Client: What is the target, and where does the binder sit?

Consultant: It is bS20, a protein of the bacterial small ribosomal subunit. The site is mostly helical and rich in arginine and lysine.

Client: Here is the target sequence: MANTRSAKKMVRKIAARTDVNKARRSRVRTYVRKVEEAIASGDKPAAQEALKAAQPEIMRSVTKGVTHKNTASRKVSRLSARVKAMA

And the starting minibinder: MSRKRRLIRIGKRLIRILKALLGEKGRRMLDVIMADLEEIERNPADPEDAVDDVLEYIDAIEIIYRVHQ

The two are predicted to dock like this:
């Protein structure tokens, strides 16, 4: 399984640096997780709605300087492709 | 080895293990994630953003397993 000790150490470092950036990143991850859950469940309309809600949040993280533009673009593109490929 | 590469290896190992436990639908979903991890591994990117992406994919792997087990 994953190495939880390394993950815990990284979480501590990030948390100590920026509480504001942590809050913004946590919000984006929450929206992305909702898209992932809808995709996994096979409910395409729910995944489309979740993605529609997630896109502006992902793009706002770029505006706030938390996420690089290219990373945000790739994130949206990958999620969109996965939703489109749902049966 | 970098944290990005280490996390990608963990994710790939999880996919291989979990594909043995899932049906066809779950395996196909994990194949898509494997392809994305391989793309991240091949292409240079900001290490902090890449680590964030890989952690999101590890979350997705766990979600797929939970739903399709």
């Amino acid at each position: 399984m994953a190495n939880t000790r390394s993950a815990k150490k990284m979480v501590r470092k990030i948390a100590a640096r920026t509480d504001v950036n942590k809050a913004r990143r946590s919000r984006v991850r929450t929206y992305v997780r909702k898209v992932e859950e809808a995709i996994a469940s096979g409910d395409k309309p729910a995944a489309q709605e979740a993605l529609k809600a997630a896109q502006p949040e992902i793009m706002r993280s770029v505006t706030k300087g938390v996420t690089h533009k290219n990373t945000a673009s790739r994130k949206v593109s990958r999620l969109s492709a996965r939703v489109k490929a749902m049966a | 080895m970098s944290r990005k590469r280490r996390l990608i290896r963990i994710g790939k190992r999880l996919i291989r293990i979990l594909k043995a436990l899932l049906g066809e639908k779950g395996r196909r979903m994990l194949d898509v994630i494997m392809a994305d991890l391989e793309e991240i591994e091949r292409n240079p990117a900001d290490p902090e953003d890449a680590v964030d992406d890989v952690l999101e994919y590890i979350d997705a792997i766990e979600i797929i397993y939970r739903v399709h087990q």

How do they fit together?

Consultant: Every structure and binding effect here is computed, with nothing measured. The binder's second and third helices face the site, pairing acidic side chains with basic ones. Each variant is compared with the baseline, the best design so far.

Client: What happens with valine 51 to tyrosine and isoleucine 63 to histidine?

Consultant: Predicted affinity decreases, so the baseline stays. In the binder's third helix, Val51 has no lasting contact, while Ile63 rests against target Glu36 and Glu37. Histidine may fit there less well, but the variant has no reliable pose to inspect.

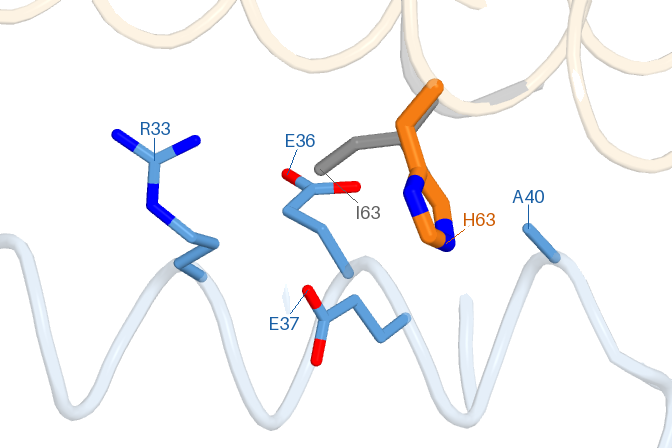
Isoleucine 63 to histidine, overlaid on the baseline pose near target Glu36 and Glu37, with the old side chain gray, the new orange and target residues blue. Throughout, dashed lines are the polar contacts of just the one model drawn; the discussion ignores those that don't recur across predictions.

Client: Arginine 3 to methionine, with valine 32 to leucine?

Consultant: Predicted affinity increases greatly, making this the baseline. Position 3 has no steady contact either way. In the second helix, Leu32 reaches target Arg82, which valine did not, plausibly because it is longer. Binder Ile10 and Leu55 also gain contacts with target Ile14 and Asn21, while binder Glu56 loses its packing against Lys75. Neither mutation is tested alone.

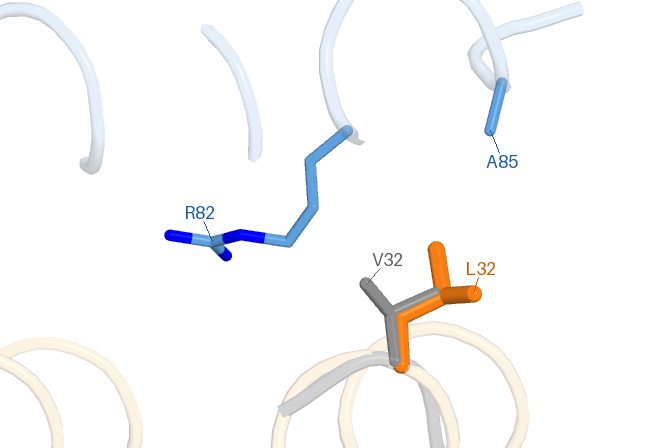
Valine 32 to leucine near target Arg82, with the old binder overlaid on the new pose.

Client: Isoleucine 17 to methionine and aspartate 36 to glutamine?

Consultant: Predicted affinity decreases sharply, and the binder cannot be placed reliably. In the baseline, first-helix Ile17 touches target Met10, and second-helix Asp36 lies against target Arg78 and forms a salt bridge with Arg82. Removing that negative charge may contribute.

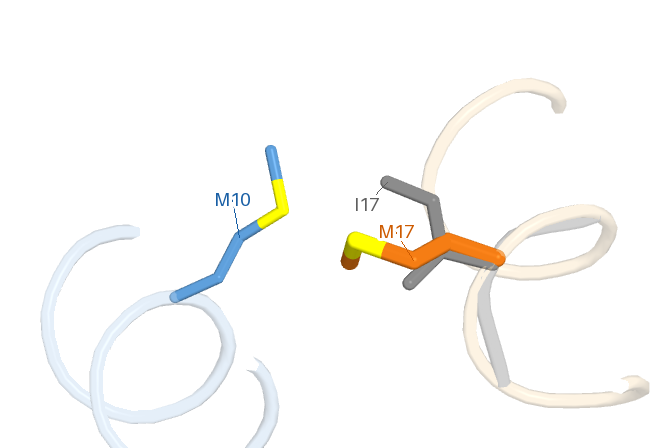
Isoleucine 17 to methionine near target Met10, overlaid on the baseline pose.

Client: What about glutamate 56 to tyrosine and glutamine 69 to glutamate?

Consultant: There is a large decrease in predicted affinity, with no dependable pose. Binder Glu56 pairs with target Lys75, a salt bridge tyrosine cannot make. The binder's terminal Gln69 only grazes target Lys8, so position 56 seems the likelier cause.

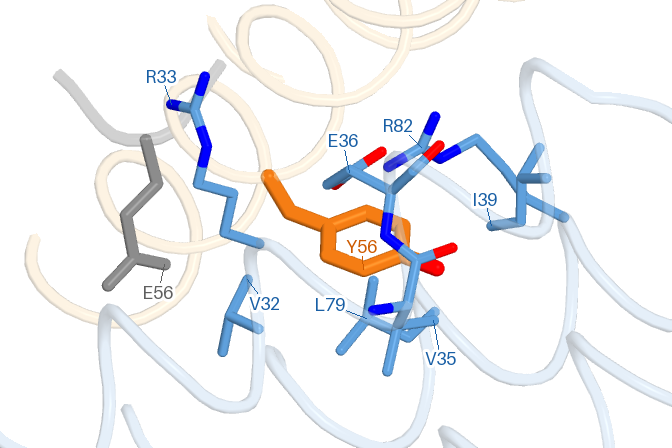
Glutamate 56 to tyrosine near target Val32 and Glu36, overlaid on the baseline pose.

Client: Tyrosine 57 to leucine, with valine 67 to tyrosine?

Consultant: Predicted affinity increases, and both third-helix mutations carry forward. Leu57 gives up a hydrogen bond to target Arg78, but Tyr67 covers target Ala40 and Ser41, where valine reached only Ala40. Binder Ile33 also settles against target Arg82. The added packing may outweigh the lost bond.

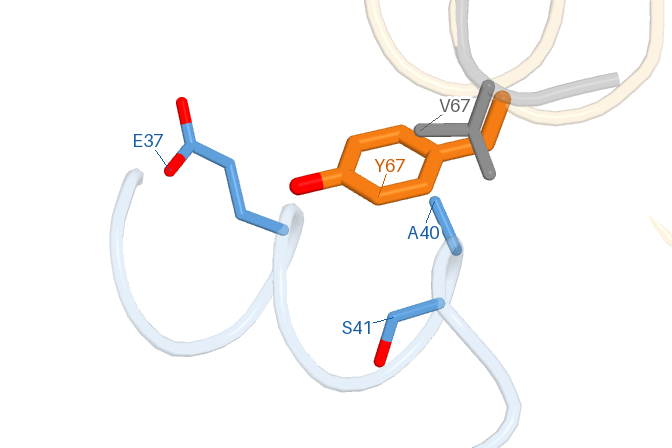
Valine 67 to tyrosine beside target Ala40 and Ser41.

Client: Aspartate 52 to tyrosine and isoleucine 63 to serine?

Consultant: This pair decreases predicted affinity. Binder Asp52 skims target Arg29, whereas Tyr52 leans on target Arg25, which also gains a salt bridge from binder Asp49. Ser63 hydrogen-bonds to target Glu37 but loses isoleucine's packing against Arg33, Glu36 and Glu37, perhaps a poor trade.

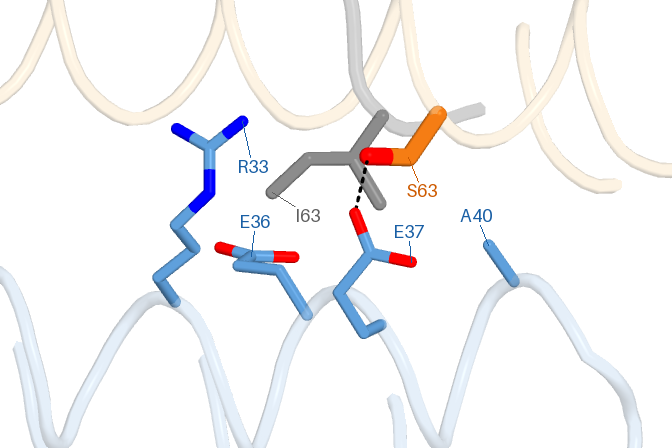
Isoleucine 63 to serine beside target Arg33, Glu36 and Glu37.

Client: And methionine 3 to arginine, with leucine 18 to arginine?

Consultant: Predicted affinity increases, giving a new baseline with Arg3 restored. Neither first-helix arginine holds a target contact, and Leu18's contact with target Val11 disappears. Elsewhere, binder Met29 meets target Ile39, and binder Asp49 meets target Thr67. The mutated residues' own contacts do not explain the gain.

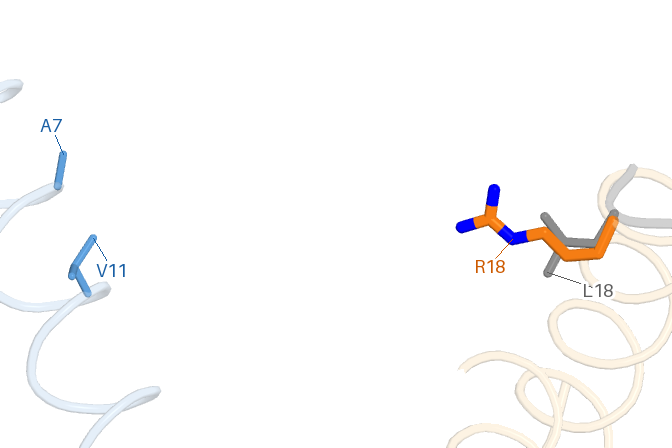
Leucine 18 to arginine near target Ala7 and Val11.

Client: Isoleucine 63 to tyrosine and histidine 68 to isoleucine?

Consultant: Predicted affinity decreases steeply, leaving the pose uncertain. Tyrosine may be too bulky where Ile63 meets target Glu36 and Glu37, and an isoleucine side chain cannot replace binder His68's hydrogen bond to the backbone of target Ala40.

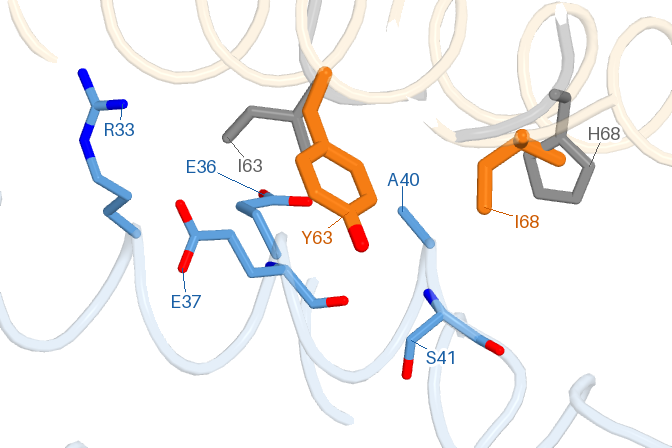
Isoleucine 63 to tyrosine and histidine 68 to isoleucine near target Glu37 and Ala40, overlaid on the baseline pose.

Client: Aspartate 36 to glycine, with glutamate 39 to isoleucine?

Consultant: The decrease in predicted affinity is large, and no trustworthy pose emerges. Binder Asp36 rests on target Arg78, while Glu39 forms salt bridges with target Arg74 and Arg78. Stripping acids from beside these arginines probably hurts, and glycine may also loosen the helix.

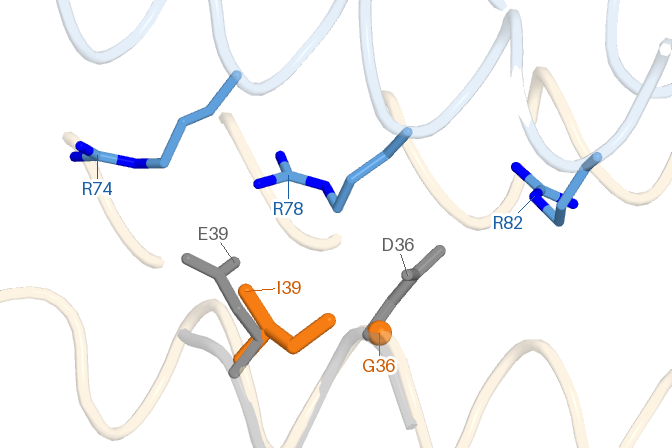
Aspartate 36 to glycine and glutamate 39 to isoleucine near target Arg74 and Arg78, overlaid on the baseline pose.

Client: How about isoleucine 33 to glutamate and aspartate 52 to tyrosine?

Consultant: Predicted affinity decreases greatly. Glu33 trades packing on target Arg82 for salt bridges with Arg78 and Arg82, but sits near the like charge of target Glu36. Tyr52 still touches target Arg25 without the salt bridge Asp52 makes in this baseline. Binder Asp36 gains a bridge, but Glu39 loses its own, so the new pairings may simply displace useful ones.

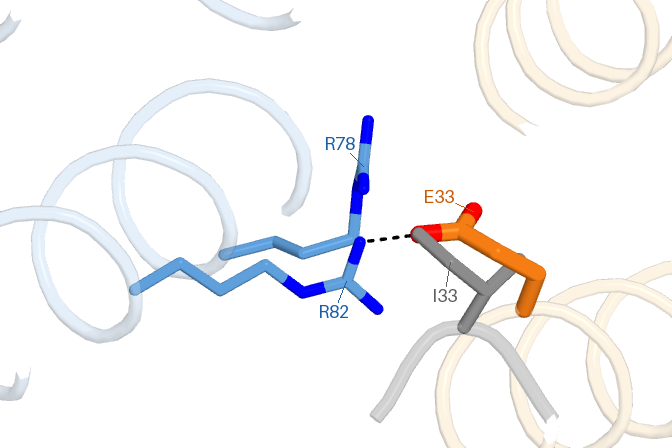
Isoleucine 33 to glutamate beside target Arg78 and Arg82.

Client: Tyrosine 67 to leucine and histidine 68 to methionine?

Consultant: Predicted affinity decreases markedly, and the binder's placement is unresolved. The baseline's rings cover target Ala40 and Ser41 and hydrogen-bond to the Ala40 backbone, so replacing them may unseat this end of the helix.

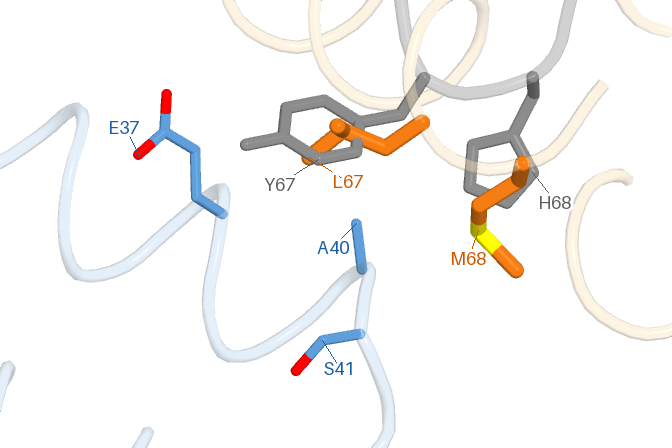
Tyrosine 67 to leucine and histidine 68 to methionine near target Ala40 and Ser41.

Client: Isoleucine 33 to glutamine, with aspartate 53 to leucine?

Consultant: Here predicted affinity decreases. Gln33 hydrogen-bonds to target Arg82 instead of packing there. Leu53 touches target Thr71 and Lys75 but forfeits aspartate's salt bridges to Lys75 and Arg78, and binder Glu39 also loses Arg78. A new bridge from binder Asp52 to Lys75 may partly compensate.

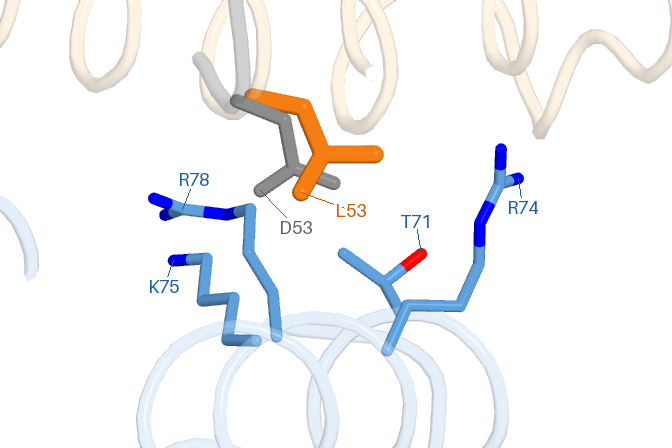
Aspartate 53 to leucine beside target Thr71, Lys75 and Arg78.

Client: Isoleucine 33 to threonine and tyrosine 67 to valine?

Consultant: A large decrease in predicted affinity follows. Thr33 hardly reaches target Arg82, Val67 keeps target Ala40 but loses Ser41, and binder Glu39 parts from target Arg78. The smaller side chains seem to cover too little surface.

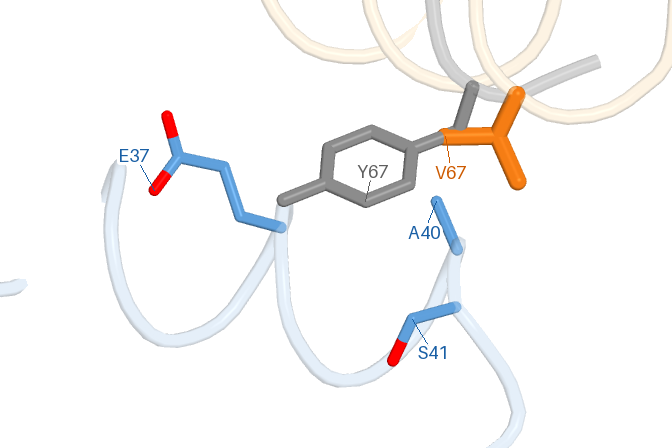
Tyrosine 67 to valine beside target Ala40 and Ser41.

Client: Aspartate 49 to glutamine and isoleucine 63 to glutamine?

Consultant: Predicted affinity decreases sharply, with no credible pose. Binder Asp49, early in the third helix, nestles against target Thr67 and Thr71 and hydrogen-bonds to target His68 and Thr71. Longer, neutral glutamine may disrupt that network, though losing Ile63's packing could matter too.

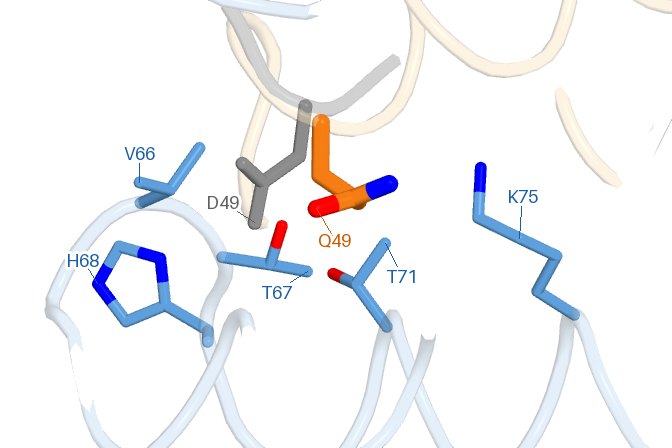
Aspartate 49 to glutamine near target Thr67, His68 and Thr71, overlaid on the baseline pose.

Client: What if aspartate 49 to glutamine comes with aspartate 53 to threonine?

Consultant: Again predicted affinity decreases greatly and the pose is uncertain. Binder Ile63 remains, but the acid that pairs with target Lys75 and Arg78 is gone. Gln49 is a shared suspect, though neither variant isolates it.

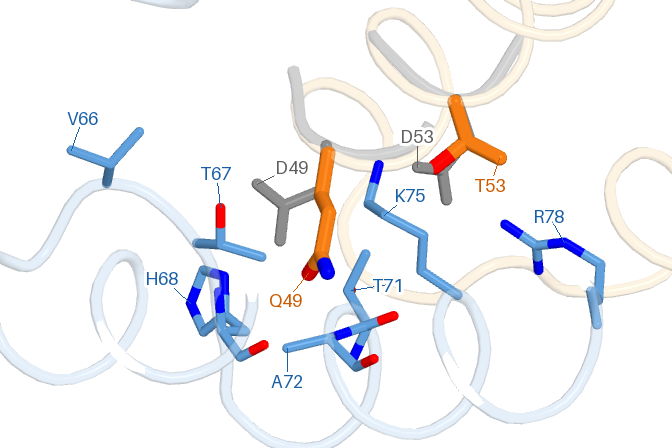
Aspartate 49 to glutamine and aspartate 53 to threonine near target His68, Thr71 and Lys75, overlaid on the baseline pose.

Client: Aspartate 59 to tryptophan, with isoleucine 64 to glutamate?

Consultant: Predicted affinity decreases heavily, without a settled pose. Tryptophan cannot keep binder Asp59's salt bridge to target Arg33. Binder Ile64 only brushes target Ala40, so its contacts say little about glutamate's effect.

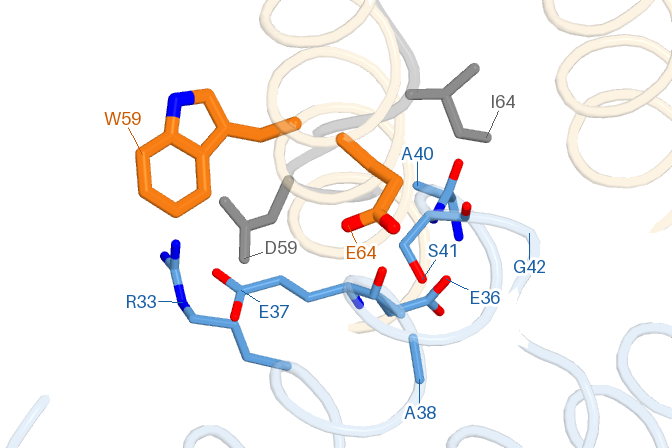
Aspartate 59 to tryptophan and isoleucine 64 to glutamate near target Arg33 and Ala40, overlaid on the baseline pose.

Client: Leucine 55 to glutamate and isoleucine 64 to tyrosine?

Consultant: Predicted affinity decreases by a wide margin. Glu55 turns a glancing contact with target Arg29 into a salt bridge, while position 64 still only brushes target Ala40. However, the pose shifts, pulling binder Met29 off target Ile39, and Leu32 and Ile33 off target Arg82. That lost packing probably outweighs the bridge.

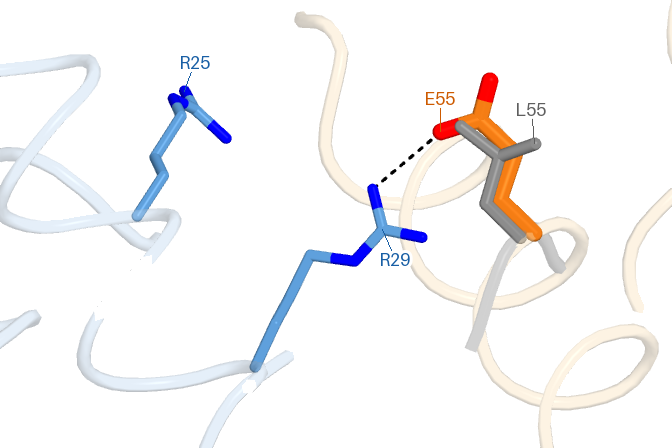
Leucine 55 to glutamate beside target Arg25 and Arg29.

Client: Which design comes out best?

Consultant: The one carrying leucine 18 to arginine, valine 32 to leucine, tyrosine 57 to leucine and valine 67 to tyrosine. Its predicted affinity is far above the start's, and its interface is modelled with confidence.

Its sequence is: MSRKRRLIRIGKRLIRIRKALLGEKGRRMLDLIMADLEEIERNPADPEDAVDDVLELIDAIEIIYRYHQ

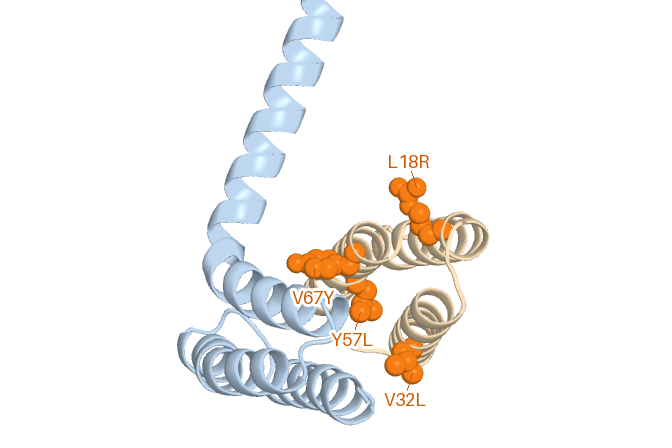
The final complex, with the target pale blue, the binder pale orange and side chains that differ from the start as orange spheres.

Client: So what does this target want from a binder?

Consultant: Because the mutations come in pairs, preferences at single positions are inferences. The predictions favor acids facing the target's basic residues: binder Asp36, Glu39, Asp53 and Glu56 around target Arg74, Lys75 and Arg78, with Asp52 at target Arg25 and Asp59 at target Arg33. They also favor a short hydrogen-bonding acid, Asp49, beside target His68 and Thr71.

Around those charges, they favor hydrophobic packing by binder Met29, Leu32, Ile33 and Ile63, a large ring at 67, and histidine at 68 to bond with the target's backbone. They disfavor neutralizing the interface acids, putting polar residues at 33 or 63, shrinking 67, and adding salt bridges at the expense of existing packing.